# Shaping an antibody against a DUF551 protein

Our target is a DUF551 domain-containing protein from Mesorhizobium.

Here is its sequence: MWNPIASAPYGRSLEVAVIDDDGLHTLIFPCEKGREGWKNATNGARVDIRPTHWRDWEPKNKQPG

Here is our starting antibody Fv, numbered sequentially along each chain: VH: QVQLVQSGAEVKKPGSSVKVSCKASGYPSVIHNANWVRQAPGQGLEWIGQIASAFRLRNYNAKFQGRVTITVDKSTTTAYMELSSLRSEDTAVYFCAGIDTELKLPGFGYWGQGTTVTVSS VL: DIQMTQSPSSLSASVGDRVTITCKASQDIKNYLAWYQQKPGKAPKFLIYYASTLGWGVPDRFSGSGSGTDFTLTISSLQPEDFATYFCQQLFSNPWTFGQGTKLEIK

In silico complex, binder last:
């Protein structure tokens, strides 16, 4: 289900996580791996984060559509 | 079930600093995504900043950049907001708020009771 | 910064009325919009996230709609406990700005 961050693809909307001794931690926005680091895929802003795991961002049915 | 309990009211002089605490009980992951919001007397709500501590992510409203530091002590499940170089216009009620990131839904679902900070000579 | 403009700034209504409050963003925020209720002397209470999803335990007389720049909070049958100030908030981009608030008074 969750993949180690080293295998994260570039140019795709991803759900990123930190998995540590306190459990699973996620963000409320999709991220995209770029050559120059991570960005918020919704608004394009750079984010300085160190995720440990990833999976594909799956849109919820609550998205306008 | 989730509660955010904040430290008591503070009276400060201009130029000093204040550090407000926010202790979480119930769901511990709420403290990892702490937000701070203030409300001056008779005014609306103003977002100060956030921390996503597991990600080492801190985002501050540019209005407060350089004067605010948001931290989390996970051993005590407590978030802190420190505001330095206080001015009279910093007089407000300061709230901590939390996000439930598992839902992937933006919104502050959990709020502390507020801490009144008064800055006067 | 994204400006959030609420209308009206205040209104009076009777128990049982249908009440509508609007919130307009100065730019497209998709559906990254939350609504809150705040009673005097209290912290805000979460009502709706993602423009239309009810928070846990929120009565179903509350509903939200809209996307992009125009959003609406509706109370289908006003109750006495709904006297409060209501705020919208965008969570699309830093800073996560709030609207100026709408004060709802019960006649």
């Amino acid at each position: 289900m969750w993949n180690p961050i080293a295998s994260a693809p570039y140019g795709r909307s991803l759900e990123v996580a930190v998995i540590d001794d306190d459990g699973l931690h996620t963000l409320i926005f999709p991220c995209e791996k770029g050559r120059e680091g991570w960005k918020n895929a919704t608004n394009g802003a750079r984010v300085d984060i160190r995720p440990t795991h990833w999976r594909d961002w799956e849109p919820k049915n609550k998205q306008p559509g | 079930q989730v509660q955010l309990v904040q430290s008591g009211a503070e009276v400060k002089k201009p130029g000093s600093s204040v550090k407000v605490s926010c202790k979480a009980s119930g769901y511990p992951s709420v403290i990892h995504n702490a937000n701070w919001v203030r409300q001056a007397p008779g005014q609306g709500l103003e977002w100060i900043g956030q921390i996503a501590s597991a990600f080492r992510l801190r985002n501050y409203n540019a209005k407060f950049q350089g004067r605010v530091t948001i931290t989390v002590d996970k051993s005590t499940t407590t978030a802190y907001m420190e505001l330095s170089s206080l001015r009279s216009e910093d007089t407000a009620v300061y709230f901590c708020a939390g996000i439930d990131t598992e839902l992937k839904l933006p919104g502050f679902g959990y709020w502390g009771q507020g801490t009144t900070v008064t800055v006067s000579s | 910064d994204i400006q959030m403009t609420q209308s009206p700034s205040s209104l009076s209504a009777s128990v049982g009325d249908r009440v509508t409050i609007t919130c307009k963003a100065s730019q497209d925020i998709k559906n990254y919009l939350a609504w809150y209720q705040q009673k005097p002397g209290k912290a805000p209470k979460f009502l709706i996230y993602y423009a239309s999803t009810l928070g846990w335990g929120v009565p179903d007389r509350f509903s939200g709609s809209g996307s992009g720049t125009d959003f609406t909070l509706t109370i289908s049958s006003l109750q006495p406990e709904d006297f409060a100030t209501y705020f919208c908030q965008q969570l699309f981009s830093n800073p996560w700005t709030f609207g100026q608030g709408t004060k709802l008074e019960i006649k």

Every structure and every change in binding we discuss is a computed prediction, with no measurement behind it.

## 1. Heavy-chain position 55

We begin with heavy-chain phenylalanine 55 to leucine, and the predicted effect is weaker binding. In CDR-H2, the ring lies across a largely hydrophobic target patch running from Val16 and Val18 to Leu27 and Ile49. Leucine loses the target's Val16 and His25, and new contacts with its Arg50, including a backbone hydrogen bond, apparently cannot compensate. The starting design remains our best so far, the incumbent.

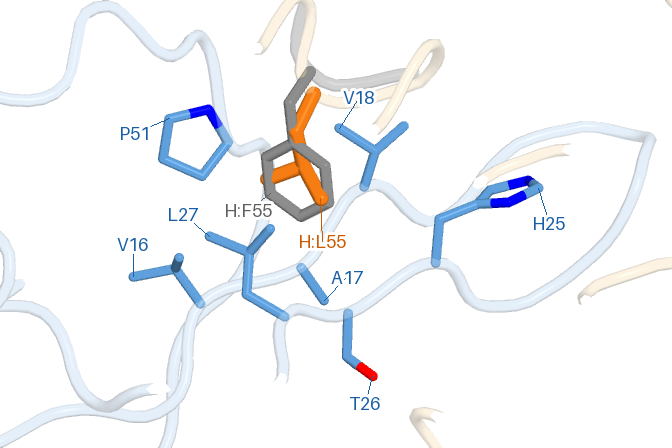
Heavy-chain phenylalanine 55 (gray) to leucine (orange), with target residues including Val16, Val18, His25 and Leu27 in blue. Only one of the repeated predictions is pictured each time, with dashes for its possible hydrogen bonds; only those that persist from model to model count as bonds in the text.

## 2. Heavy-chain position 56

Next door, heavy-chain arginine 56 to leucine has a computed effect that is neutral for binding. Either side chain only grazes the target's Asp48. Arginine forms no salt bridge there, so there is probably little to lose with its charge. We keep the incumbent.

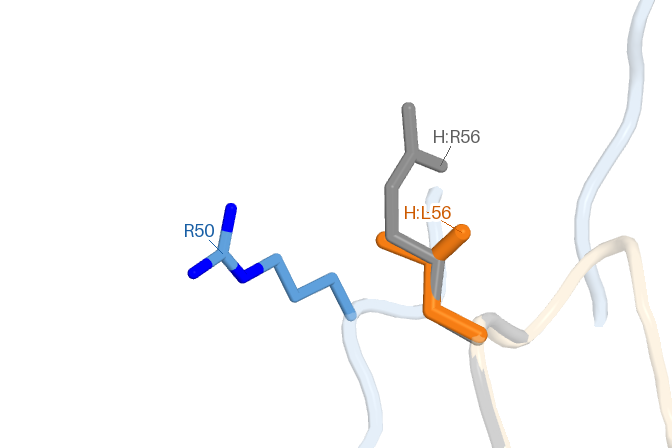
Heavy-chain arginine 56 to leucine, with target Arg50.

## 3. Heavy-chain position 57

Following heavy-chain leucine 57 to valine, the modelled complex is less stable. This CDR-H2 leucine rests against the target's Ile49, whereas valine only brushes that residue and Asp48. Both side chains are hydrophobic, so the likely problem is valine's shorter reach. Leucine stays.

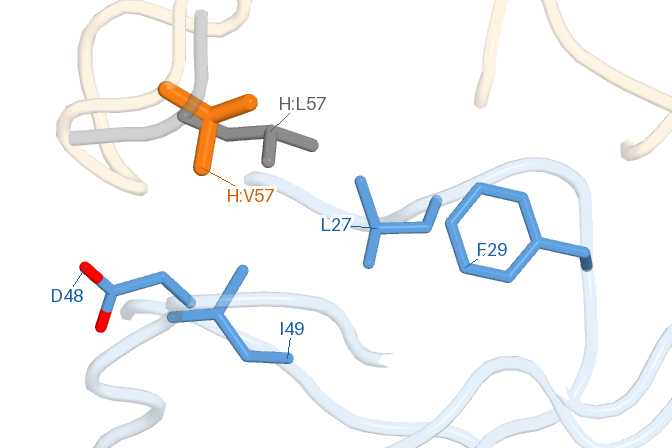
Heavy-chain leucine 57 to valine, with target Leu27, Phe29, Asp48 and Ile49.

## 4. Heavy-chain positions 55 and 105

Consider heavy-chain phenylalanine 55 to isoleucine together with heavy-chain leucine 105 to glutamine. Relative to the incumbent, predicted affinity is lowered. Isoleucine gains a backbone hydrogen bond to the target's Arg50 but gives up His25, Thr26 and Ile49. In CDR-H3, glutamine loses a faint contact with target Ile28. We cannot separate the substitutions, though the result again fits a preference for a broad ring at 55. Neither is kept.

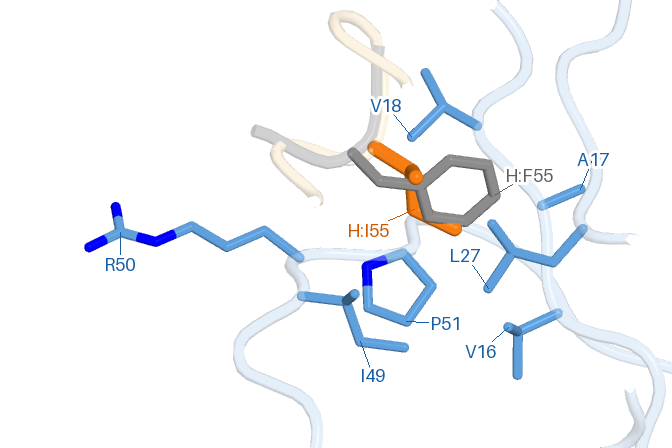
Heavy-chain phenylalanine 55 to isoleucine, with target residues including Val18, Leu27, Ile49 and Arg50.

## 5. Heavy-chain positions 101 and 105

For heavy-chain threonine 101 to valine with heavy-chain leucine 105 to threonine, the binding prediction is essentially no change. In CDR-H3, Thr101 hydrogen-bonds to the target's Thr26 and lies against its Leu27 and Ile28. Valine lacks the hydroxyl for that bond, and neither new residue holds a lasting contact. The contacts do not explain why this costs so little. The incumbent stands.

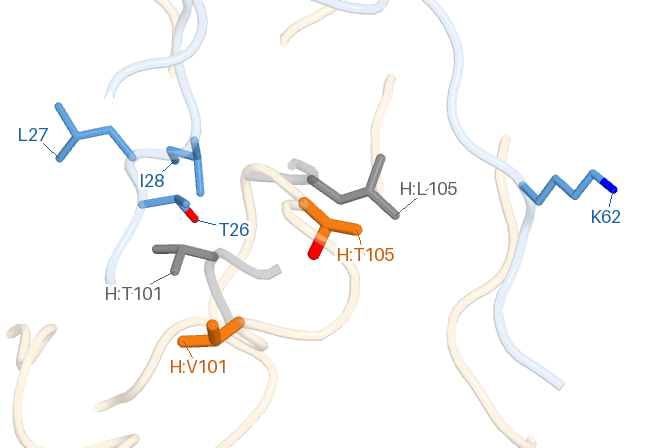
Heavy-chain threonine 101 to valine and leucine 105 to threonine, with target Thr26, Leu27, Ile28 and Lys62.

## 6. Light-chain position 31

We would expect the variant with light-chain asparagine 31 to threonine to bind about as tightly as the incumbent. This CDR-L1 position engages the target neither before nor after, so exchanging small polar residues presumably goes unnoticed. We keep asparagine.

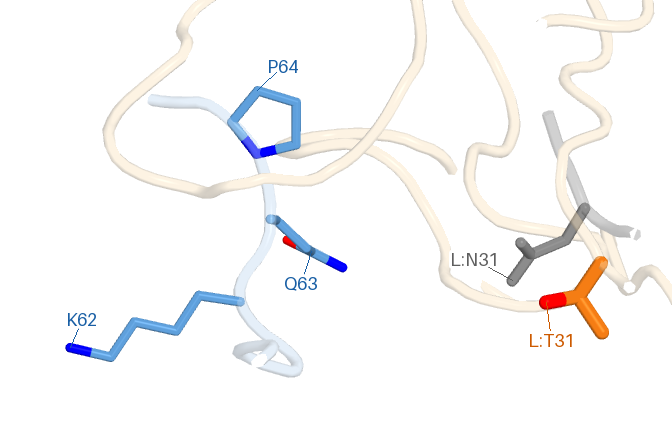
Light-chain asparagine 31 to threonine, with target Lys62, Gln63 and Pro64.

## 7. Heavy-chain position 52

The predicted effect of heavy-chain alanine 52 to tyrosine is stronger binding. From CDR-H2, alanine's methyl group scarcely reaches the target's Leu27. Tyrosine settles against both Leu27 and Phe29, and covering those hydrophobic side chains plausibly outweighs the packing that heavy-chain Thr101 loses with target Thr26. This variant becomes the incumbent.

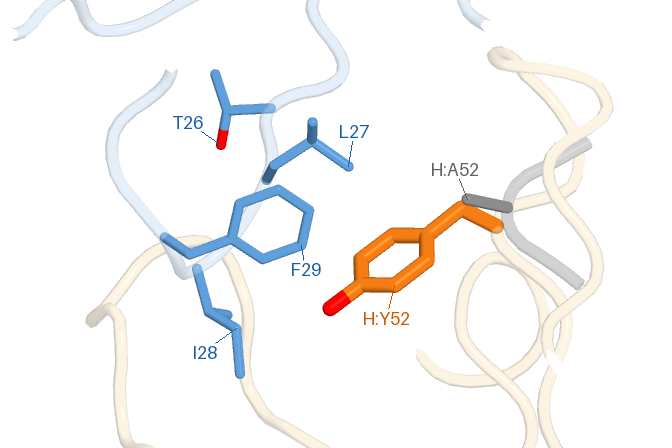
Heavy-chain alanine 52 to tyrosine, with target Thr26, Leu27, Ile28 and Phe29.

## 8. Heavy-chain position 105

Now heavy-chain leucine 105 to glutamate, whose computed effect on binding is neutral. Leucine here just skims the target's Asn61, and glutamate finds no regular partner. The position seems peripheral enough to tolerate a charge. We stay with the incumbent.

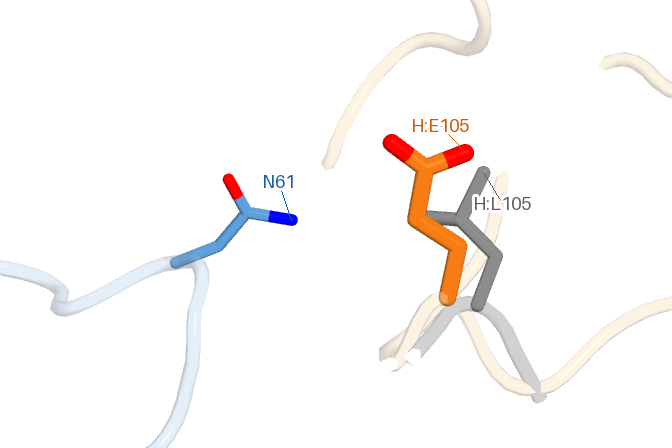
Heavy-chain leucine 105 to glutamate, with target Asn61.

## 9. Heavy-chain position 55 and light-chain position 92

Following heavy-chain phenylalanine 55 to leucine and light-chain phenylalanine 92 to glutamate, the complex is predicted to be far less stable. In the incumbent, the first ring covers the target patch around Val18, and the second, in CDR-L3, meets target Thr42 and Asn43. The variant cannot be placed reliably on the target, so we have no new contacts to read. Removing both rings may undermine separate anchors at once. We keep both phenylalanines.

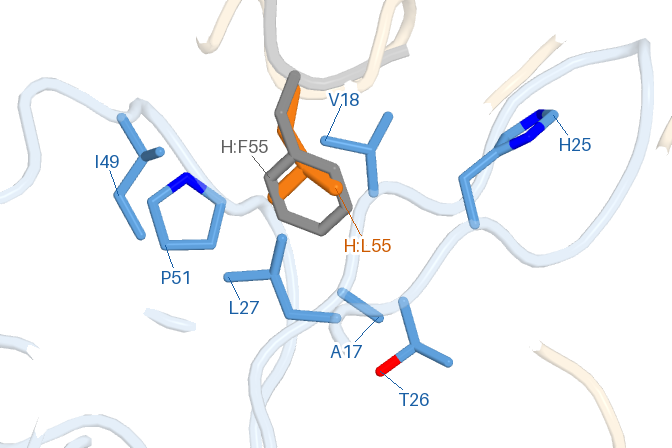
Heavy-chain phenylalanine 55 to leucine, with target residues including Val18, His25, Leu27 and Ile49.

## 10. Light-chain position 32

Consider light-chain tyrosine 32 to tryptophan. Against the incumbent, predicted affinity is raised. This CDR-L1 tyrosine touches the target's Thr42 and hydrogen-bonds to it. Tryptophan gives up the bond, keeps the contact and extends to target Ile28 and Phe29. The larger ring's hydrophobic coverage appears to be worth more than the hydroxyl. We carry it forward alongside heavy-chain Tyr52.

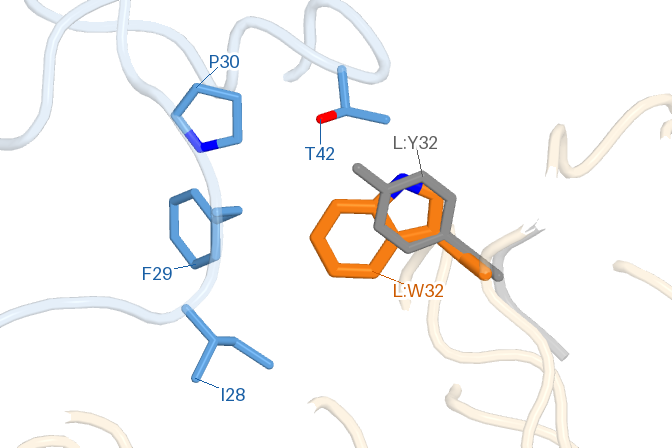
Light-chain tyrosine 32 to tryptophan, with target Ile28, Phe29, Pro30 and Thr42.

## 11. Light-chain position 93

For light-chain serine 93 to glutamine, the binding prediction is no real change. Serine, in CDR-L3, makes only glancing contact with the target's Asn43. Glutamine is longer and could hydrogen-bond through its amide, yet its contact is just as marginal. The incumbent is unchanged.

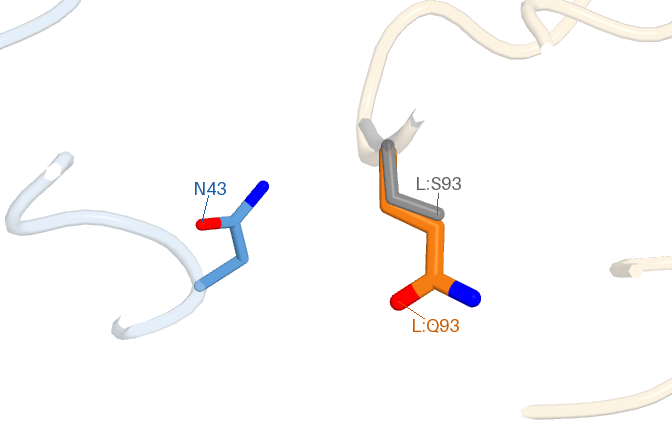
Light-chain serine 93 to glutamine, with target Asn43.

## 12. Heavy-chain positions 54 and 103

We would expect the variant combining heavy-chain alanine 54 to proline and heavy-chain leucine 103 to phenylalanine to bind more weakly than the incumbent. Proline retains alanine's contacts with target Val18 and His25. In CDR-H3, phenylalanine trades slight contacts with target Asn61 and Gln63 for a firmer one with Pro64.

But notice heavy-chain Tyr52: it leaves the target's Phe29 and hydrogen-bonds to the Thr26 backbone. Perhaps rigid proline reshapes CDR-H2, although either substitution could be responsible. We adopt neither.

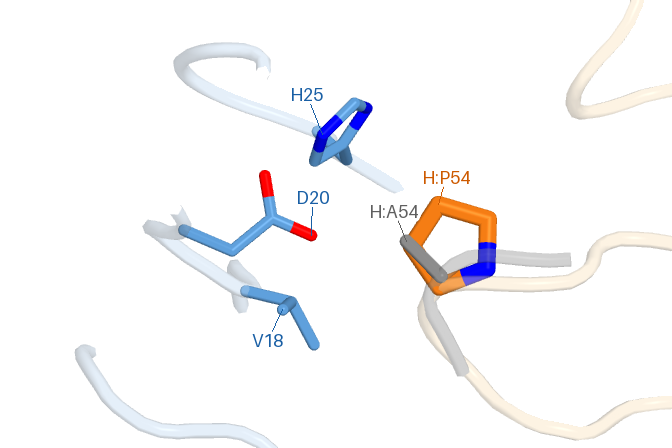
Heavy-chain alanine 54 to proline, with target Val18, Asp20 and His25.

## 13. Light-chain positions 30 and 92

The predicted effect of light-chain lysine 30 to threonine with light-chain phenylalanine 92 to arginine is that binding weakens. In CDR-L1, the shorter threonine loses lysine's hydrogen bond to the target's Thr42 backbone. Arginine bonds to that backbone instead and preserves the backbone bond to target Asn43, but the ring's packing against both residues disappears. Either loss could matter, and we keep the incumbent.

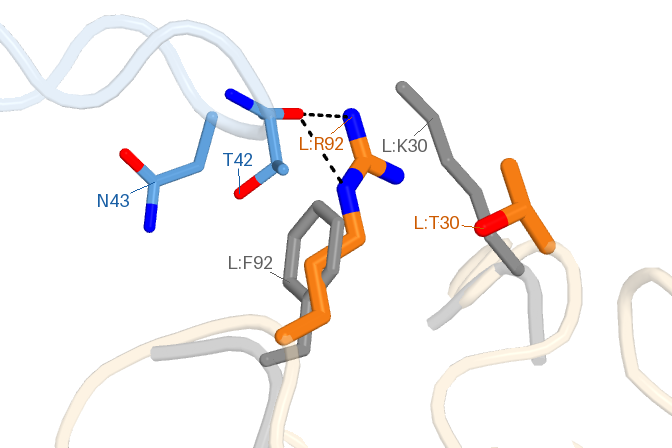
Light-chain phenylalanine 92 to arginine and lysine 30 to threonine, with target Thr42 and Asn43.

## 14. Heavy-chain position 52

Next is heavy-chain tyrosine 52 to arginine, with a computed effect that is unfavorable for binding. Arginine still lies along the target's Leu27 and adds a hydrogen bond to the Thr26 backbone, but it misses Phe29. Alanine misses Phe29 too, which suggests that tyrosine's advantage comes from ring meeting ring. Tyrosine stays.

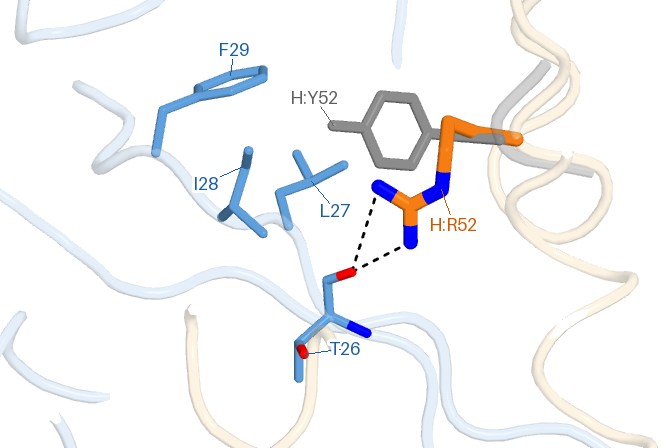
Heavy-chain tyrosine 52 to arginine, with target Thr26, Leu27, Ile28 and Phe29.

## 15. Heavy-chain position 102

Following heavy-chain glutamate 102 to threonine, the modelled complex is about equally stable. Either residue at this CDR-H3 position only brushes the target's Thr26, so the negative charge seems to contribute little. We leave glutamate in place.

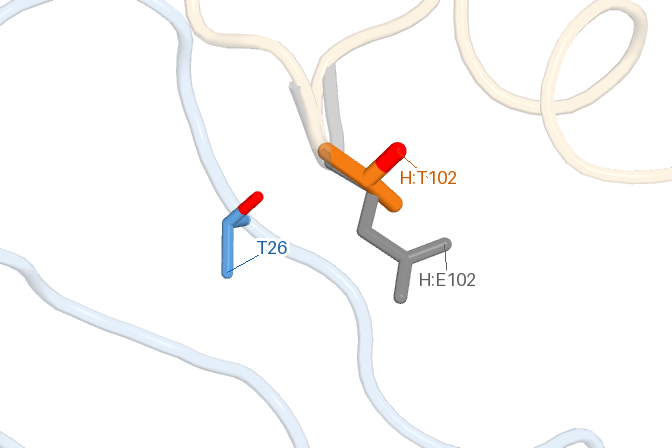
Heavy-chain glutamate 102 to threonine, with target Thr26.

## 16. Light-chain position 49

Consider light-chain tyrosine 49 to serine. Predicted affinity is neither appreciably raised nor lowered. This framework tyrosine is just within reach of the target's Asn61 and Gln63, and serine drops those contacts. A ring that covers so little target surface is apparently dispensable. The incumbent stands.

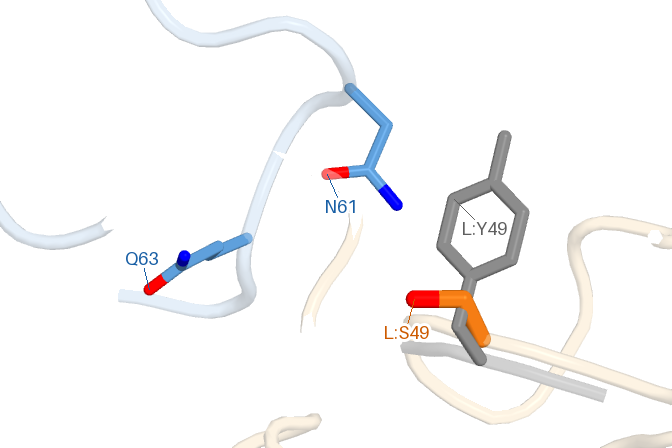
Light-chain tyrosine 49 to serine, with target Asn61 and Gln63.

## 17. Heavy-chain position 105 and light-chain position 93

For heavy-chain leucine 105 to glutamate with light-chain serine 93 to aspartate, the binding prediction is a gain. Aspartate forms a hydrogen bond to the target's Asn43 that neither serine nor glutamine makes, and a carboxylate is a good acceptor for such a bond. Position 105 merely swaps a faint contact with target Gln63 for one with Ile28. Elsewhere, heavy-chain Thr101 gains hydrogen bonds to target Thr26 and contact with Leu27, while light-chain Trp32 loses target Ile28.

Glutamate alone is neutral in variant 8, which hints at aspartate. But the incumbent has changed since, and aspartate is never tested alone, so we credit the pair and keep both.

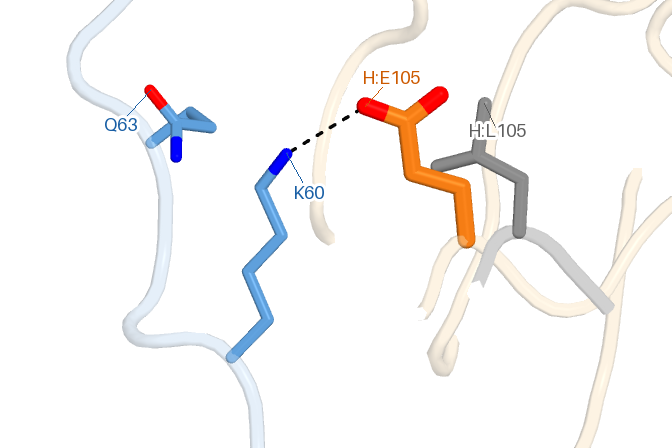
Heavy-chain leucine 105 to glutamate, with target Lys60 and Gln63.

## What this target wants

That variant is our overall best. It carries heavy-chain alanine 52 to tyrosine and leucine 105 to glutamate, with light-chain tyrosine 32 to tryptophan and serine 93 to aspartate. It is predicted to bind far better than the starting design, and its interface is modelled with confidence.

Here is its sequence: VH: QVQLVQSGAEVKKPGSSVKVSCKASGYPSVIHNANWVRQAPGQGLEWIGQIYSAFRLRNYNAKFQGRVTITVDKSTTTAYMELSSLRSEDTAVYFCAGIDTELKEPGFGYWGQGTTVTVSS VL: DIQMTQSPSSLSASVGDRVTITCKASQDIKNWLAWYQQKPGKAPKFLIYYASTLGWGVPDRFSGSGSGTDFTLTISSLQPEDFATYFCQQLFDNPWTFGQGTKLEIK

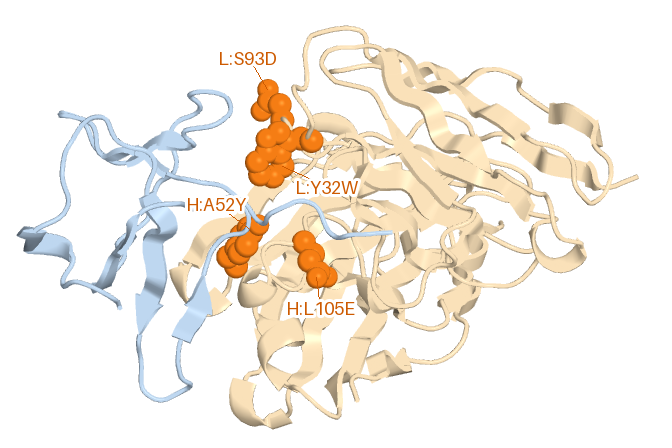
The whole final complex, with the target pale blue, the binder pale orange and side chains that differ from the start as orange spheres.

So what do we take away? The predictions favor aromatic rings over the target's hydrophobic surface: heavy-chain Phe55 on the patch around Val18, heavy-chain Tyr52 on Leu27 and Phe29, and light-chain Trp32 on Phe29, Pro30 and Thr42. They also favor leucine's reach at heavy-chain 57, toward target Ile49.

Around the target's Thr42 and Asn43, the favored arrangement combines the ring of light-chain Phe92 with hydrogen bonds from light-chain Lys30 and Asp93, though their separate contributions are unresolved. Heavy-chain Lys74 and Lys104 form salt bridges to target Asp22 and Glu15, respectively, but no variant tests them. Heavy-chain 56, 102 and 105 and light-chain 31 and 49 tolerate the single substitutions tried.

The predictions argue against aliphatic replacements at heavy-chain 55, a shorter side chain at 57 and, less certainly, proline at 54 or a charge at light-chain 92. They also warn us against giving up the contact between heavy-chain Tyr52 and the target's Phe29, even for a new hydrogen bond.